# Mutating a nanobody against a bacteriophage protein

Target, a bacteriophage protein: MITQTQVDEMKRRLKIFHTFEDDHIKSLVEQSYEDIKYRCQDFVVGANVRGTELVYERTRYAYNDALEYFYENFLPQITSFALENMKEVDYEERL

Starting nanobody: EVQLVESGGGLVQAGGSLRLSCVASGIDIGDRLMAWYRQPPGNERDWVATIYQDTLKYADSVKGRFTVSRDNAKNTLYLQMNSLEPEDTATYYCWDLDRDIWGQGTLVTVSS

Computed backbone of the complex, before any changes:
Amino acid sequence: MITQTQVDEMKRRLKIFHTFEDDHIKSLVEQSYEDIKYRCQDFVVGANVRGTELVYERTRYAYNDALEYFYENFLPQITSFALENMKEVDYEERL
Amino acid sequence: EVQLVESGGGLVQAGGSLRLSCVASGIDIGDRLMAWYRQPPGNERDWVATIYQDTLKYADSVKGRFTVSRDNAKNTLYLQMNSLEPEDTATYYCWDLDRDIWGQGTLVTVSS
Repeated sequence: MITQTQVDEMKRRLKIFHTFEDDHIKSLVEQSYEDIKYRCQDFVVGANVRGTELVYERTRYAYNDALEYFYENFLPQITSFALENMKEVDYEERL
Repeated sequence: EVQLVESGGGLVQAGGSLRLSCVASGIDIGDRLMAWYRQPPGNERDWVATIYQDTLKYADSVKGRFTVSRDNAKNTLYLQMNSLEPEDTATYYCWDLDRDIWGQGTLVTVSS
């Protein structure tokens, strides 16, 4: 779940000091989390450093209308994270 | 158009073997992360195996029984499945991380 903590961090990275875009930034962070989760399997945003950095970097590219360059530039990091994070689903956790 | 097409599924008795193929078109499967997933009846897709360069990874439930490989000349990814068990019954999918593309799946049914 994306909270104001992630929005505030994203604003610091974008050098944004107002609140007018908070809902938009939250939406972008949420979309980034869903995309990284879909490609690399689920993880805990804020706890998993590698996955969380990918979420923030994707969001920065999206905010700057440059999303197509994110995948080109970060494919090695996405690949490395996916390789480490992929795991078989535990049946007990499914229930 | 990018496509992944799985084949080689079928009905097999427990203890048997199958080899699945995933033929790619529109992309070159060399030097990219490819994976096999499976979806058992009534369950979600579950990771089976990954190949990236010289690195191979396997789900614990299939280690020692399944082998992933690829033939770059045929642009084909393989999953060799040995010592099959009824719990291996599923639709098997290949997946390409770079383009986020899935094949249509091939059904494997393991009878007791």

The site is mostly helical. Target Leu75, Ile78, Thr79 and Leu83 form a largely nonpolar strip facing the binder's CDR loops, with target Tyr38 and Arg39 alongside. The target loop from Met86 to Glu88 mainly meets the binder's framework. Numbering is sequential along each chain.

All structures and effects on binding here are computed, not measured. Each round mutates the baseline, the best design so far.

## 1. Tyr52→Asn

The Tyr52→Asn variant's predicted grip is far looser than before. In the starting design, this CDR2 tyrosine rests against target Thr79 and Leu83. With asparagine, no reliable binding arrangement emerges, suggesting that a small amide cannot replace the ring's broad surface.

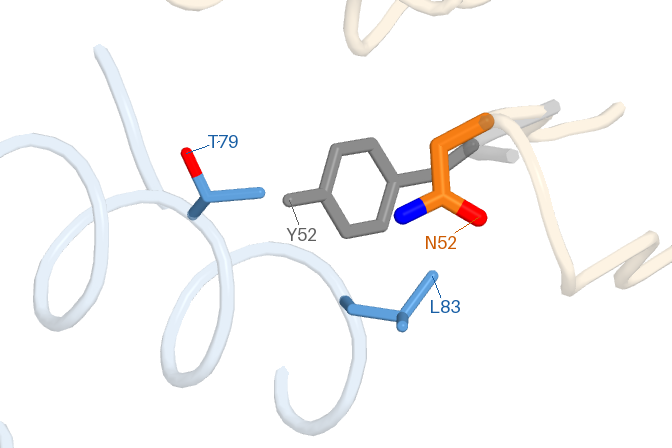
Tyr52→Asn overlaid on the earlier pose, with the old side chain gray, the new one orange, and target Thr79 and Leu83 blue. The close-ups each come from a single predicted structure, whose polar contacts are dashed; the text counts only contacts that most of the models share.

## 2. Ala59→His

The modelled interaction suffers badly with Ala59→His. The CDR2 alanine touches target Glu88, whereas the variant cannot be placed with confidence. There may be too little room for a ring beside the target loop.

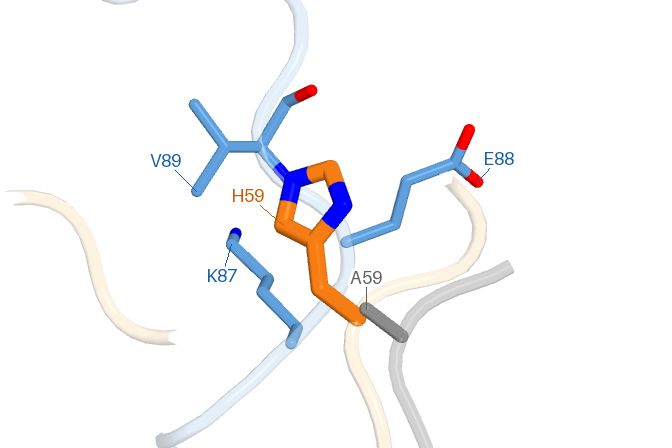
Ala59→His beside target Lys87, Glu88 and Val89.

## 3. Leu97→Asn

Compared with the baseline, the binder carrying Leu97→Asn loses predicted affinity. This CDR3 position keeps its backbone hydrogen bond to target Arg39 but no longer touches Ile78, so lost nonpolar packing is a plausible cost. Binder Asp46 also loses target Val89, and new contacts elsewhere apparently do not compensate.

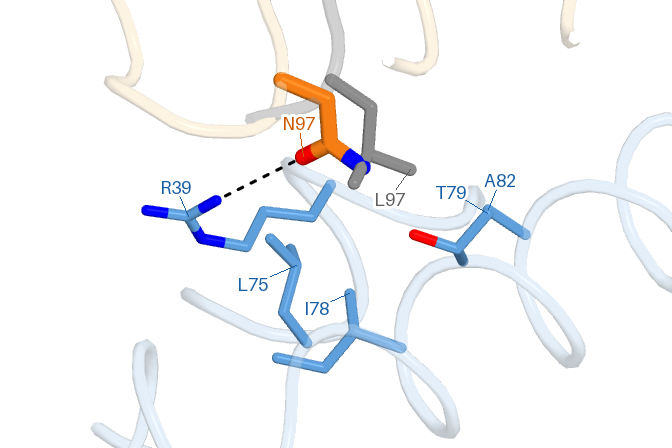
Leu97→Asn among target Arg39, Leu75, Ile78, Thr79 and Ala82.

## 4. Lys57→Thr

Lys57→Thr is predicted to weaken binding greatly. The CDR2 lysine lies against target Leu83 and hydrogen-bonds to its backbone. Threonine is probably too short to do both, and the variant's placement is uncertain.

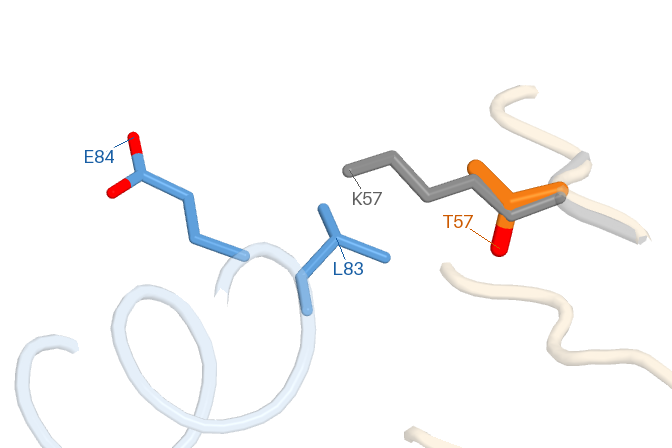
Lys57→Thr overlaid on the earlier pose, near target Leu83 and Glu84.

## 5. Ile29→Val

With Ile29→Val, expected binding is on par with the baseline. Neither side chain at this CDR1 position makes lasting contact with the target, which may explain the tolerance. Binder Lys57 loses its packing against target Leu83 at no evident cost. The mutation is not kept.

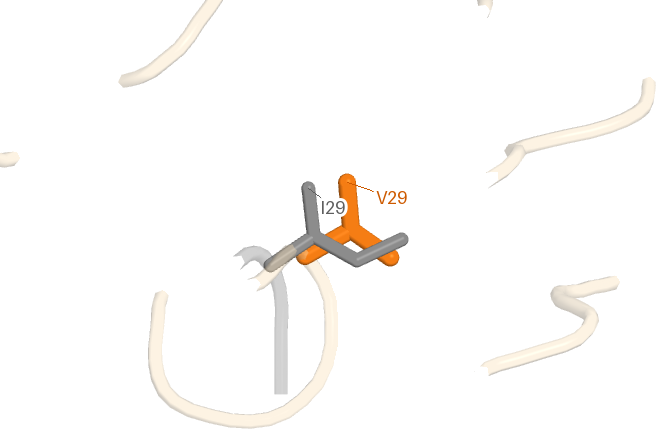
Ile29→Val, with no target residue close enough to draw.

## 6. Asp98→Lys

The Asp98→Lys variant has a much looser computed grip. The CDR3 aspartate contacts target Leu75, while lysine leaves no dependable picture of the complex. A long, positive side chain may fit poorly here or be repelled by target Arg39.

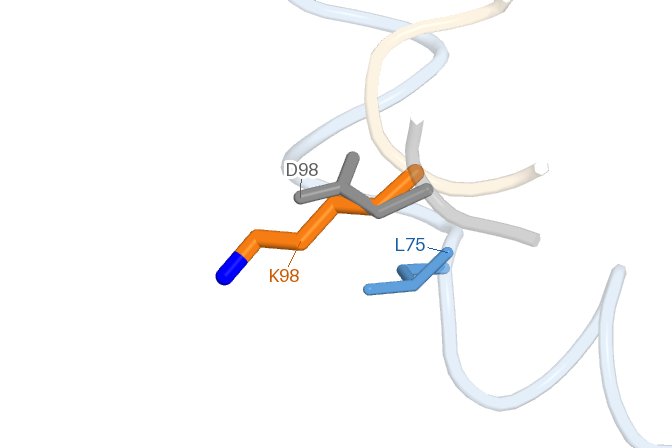
Asp98→Lys beside target Leu75.

## 7. Leu33→Gln

The predicted interaction suffers heavily with Leu33→Gln. This CDR1 leucine sits against target Thr79 and Leu83, and the variant finds no convincing fit. Burying a polar amide against that surface is probably costly.

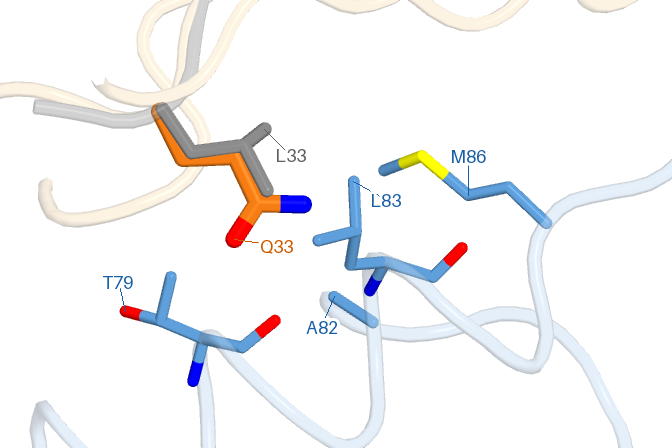
Leu33→Gln overlaid on the earlier pose, near target Thr79, Ala82, Leu83 and Met86.

## 8. Leu33→Pro

Relative to the baseline, Leu33→Pro shows a loss of modelled affinity. Proline keeps target Thr79 but trades Leu83 for Leu75. Elsewhere, binder Trp95 exchanges target Met86 for Tyr38. Proline's compact ring may preserve some nonpolar packing while lacking leucine's reach.

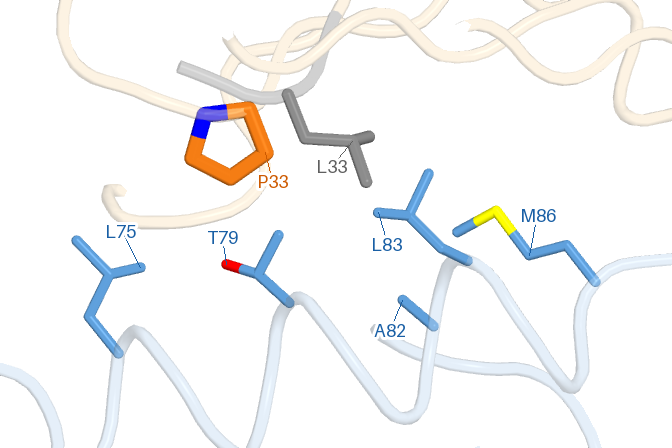
Leu33→Pro among target Leu75, Thr79, Ala82, Leu83 and Met86.

## 9. Lys57→Leu

Lys57→Leu is predicted to weaken binding sharply. Leucine could in principle pack against target Leu83, but its side chain cannot donate lysine's hydrogen bond. The complex becomes uncertain, suggesting that hydrophobic bulk alone is insufficient.

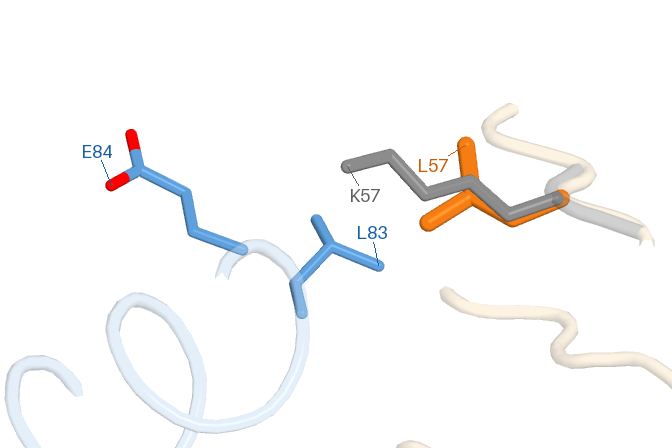
Lys57→Leu overlaid on the earlier pose, near target Leu83 and Glu84.

## 10. Tyr52→Leu

With Tyr52→Leu, the binder is expected to hold far more loosely than the baseline. No trustworthy arrangement replaces tyrosine's contacts with target Thr79 and Leu83. Since leucine is nonpolar, the ring's size or flat shape may matter beyond simple hydrophobicity.

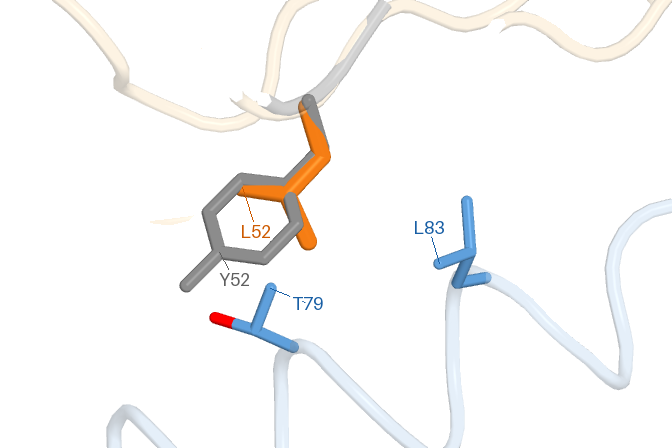
Tyr52→Leu overlaid on the earlier pose, near target Thr79 and Leu83.

## 11. Tyr52→Ser

The Tyr52→Ser variant's modelled grip is much looser. Serine retains a hydroxyl but has little surface to cover target Thr79 and Leu83, and the binder is not reliably positioned. Together with asparagine and leucine, this points to a need for the aromatic ring.

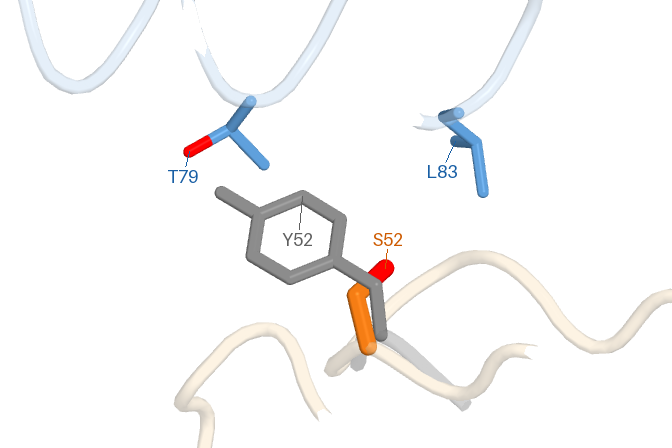
Tyr52→Ser overlaid on the earlier pose, near target Thr79 and Leu83.

## 12. Leu33→Ile

The computed interaction suffers severely with Leu33→Ile. Isoleucine matches leucine in size and is similarly nonpolar, yet yields no credible complex. Branching nearer the backbone might spoil the fit against target Thr79 and Leu83, though no contacts are available to confirm this.

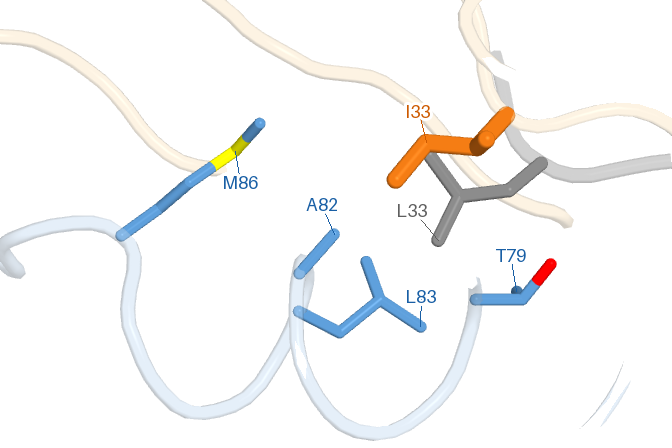
Leu33→Ile among target Thr79, Ala82, Leu83 and Met86.

## 13. Lys57→Ser

Against the baseline, Lys57→Ser shows a large loss of predicted affinity. The variant's position on the target is unresolved. Serine can donate a hydrogen bond but, like threonine, probably cannot reach the backbone of target Leu83. Lysine seems to supply both length and a donor.

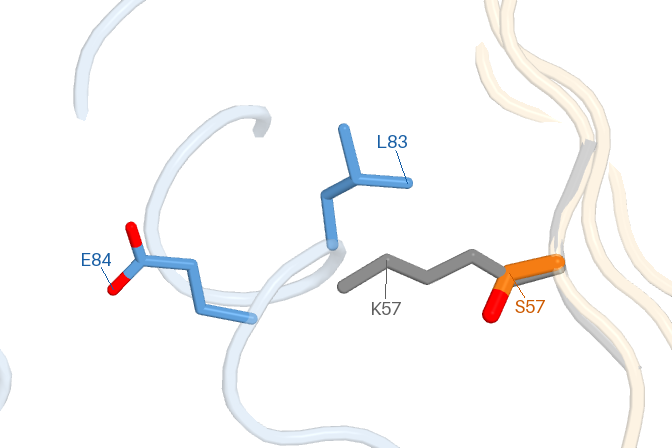
Lys57→Ser overlaid on the earlier pose, near target Leu83 and Glu84.

## 14. Asp98→Ser

Asp98→Ser is predicted to leave binding about unchanged. Serine touches target Leu75 just as aspartate does, so the negative charge appears dispensable. The starting design remains the baseline.

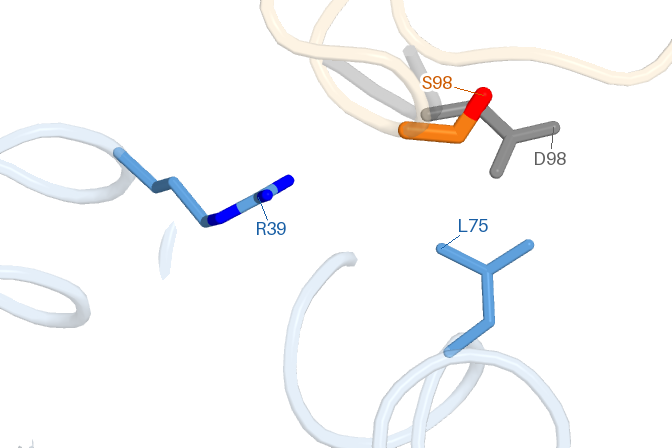
Asp98→Ser beside target Arg39 and Leu75.

## 15. Leu97→Ile

With Leu97→Ile, expected binding is tighter than the baseline's, and the mutation is carried forward. The backbone hydrogen bond to target Arg39 stays, while packing shifts from target Ile78 to Arg39 and Met86. Isoleucine's shape may suit this spot better while keeping it nonpolar.

The wider interface adjusts too, which may contribute. Binder Trp47 and Asp60 gain contacts with target Glu88, and binder Thr50 meets target Leu83. Binder Leu33 and Trp95 lose target Leu83 and Met86, respectively.

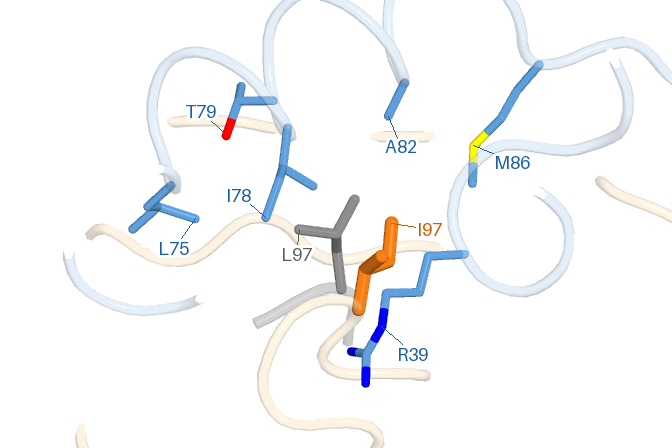
Leu97→Ile among target Arg39, Leu75, Ile78, Thr79, Ala82 and Met86.

## 16. Asp98→Thr

The Asp98→Thr variant's predicted grip is far tighter, and the mutation joins Leu97→Ile in the baseline. Aspartate by now has a backbone hydrogen bond to target Arg39 as well as its Leu75 contact. Threonine keeps both and adds target Ile78, plausibly through the methyl group that serine lacks, although serine was tried before position 97 changed.

Salt bridges also appear from binder Arg32 to target Glu72 and from binder Arg38 to target Glu88. These may help offset contacts lost by binder Asp46 and Asp60.

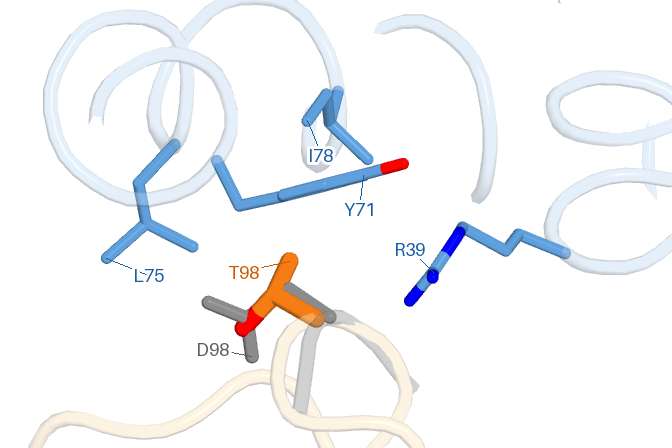
Asp98→Thr among target Arg39, Tyr71, Leu75 and Ile78.

## 17. Thr98→Arg

The modelled interaction suffers greatly with Thr98→Arg. Threonine fits against target Leu75 and Ile78, whereas arginine leaves the binding geometry in doubt. As with lysine, excess length or positive charge near target Arg39 could be responsible.

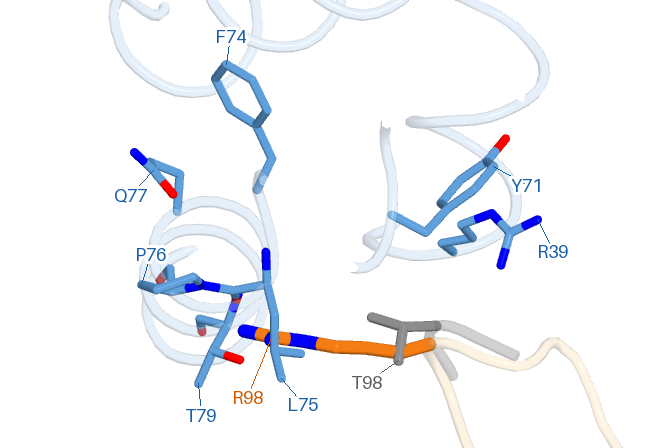
Thr98→Arg overlaid on the earlier pose, with target residues including Arg39, Tyr71 and Leu75.

## 18. Leu33→Trp

Compared with the baseline, the binder carrying Leu33→Trp loses computed affinity. Leucine now contacts target Ile78 and Thr79; tryptophan keeps both and adds Ala82. However, the salt bridges from binder Arg32 and Arg38 disappear, and binder Ile97 loses target Met86. The bulky ring may gain local contact by displacing the surrounding interface.

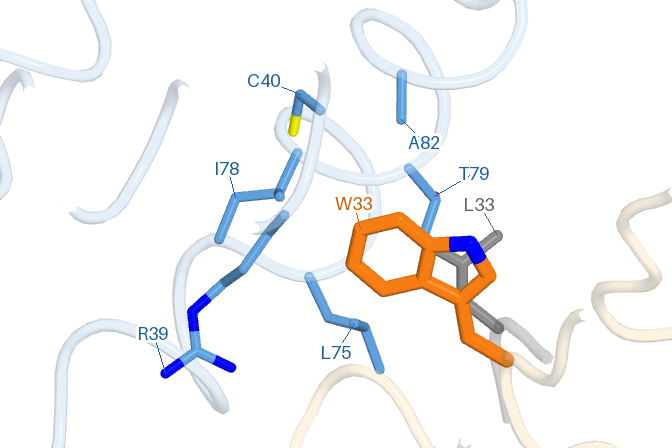
Leu33→Trp with target residues including Ile78, Thr79 and Ala82.

## The final design

The best design carries Leu97→Ile and Asp98→Thr. It has a confidently modelled interface and is predicted to bind far better than the start.

Final nanobody: EVQLVESGGGLVQAGGSLRLSCVASGIDIGDRLMAWYRQPPGNERDWVATIYQDTLKYADSVKGRFTVSRDNAKNTLYLQMNSLEPEDTATYYCWDITRDIWGQGTLVTVSS

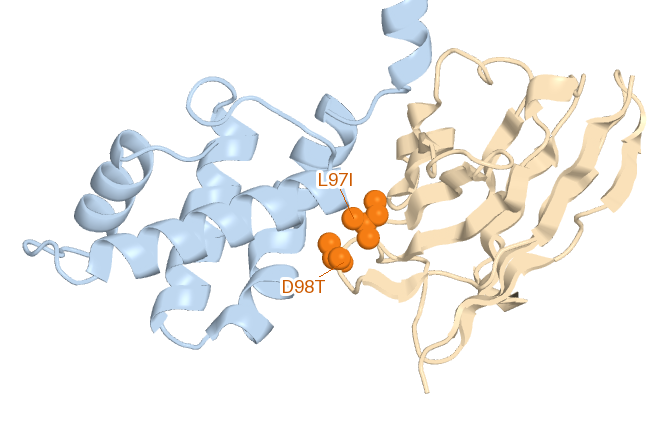
The final complex, with the target pale blue, the binder pale orange, and the side chains from Leu97→Ile and Asp98→Thr as orange spheres.

## What this target wants

The predictions favor compact, branched side chains in CDR3: isoleucine at binder position 97 against target Arg39 and Met86, and threonine at 98 against target Leu75 and Ile78. Both hydrogen-bond to Arg39 through their backbones.

They also favor keeping the binder's other main contacts. Position 33 prefers leucine's particular shape, and 52 an aromatic tyrosine, both against target Thr79. Position 57 prefers lysine, a long donor that reaches the backbones of target Leu83, Glu84 and Met86 in the final design. A small alanine suits position 59, beside target Glu88.

The predictions argue against polar asparagine at 97, long positive side chains at 98, histidine at 59, and shorter replacements at 52 or 57. At 33, even a swap as conservative as isoleucine is disfavored.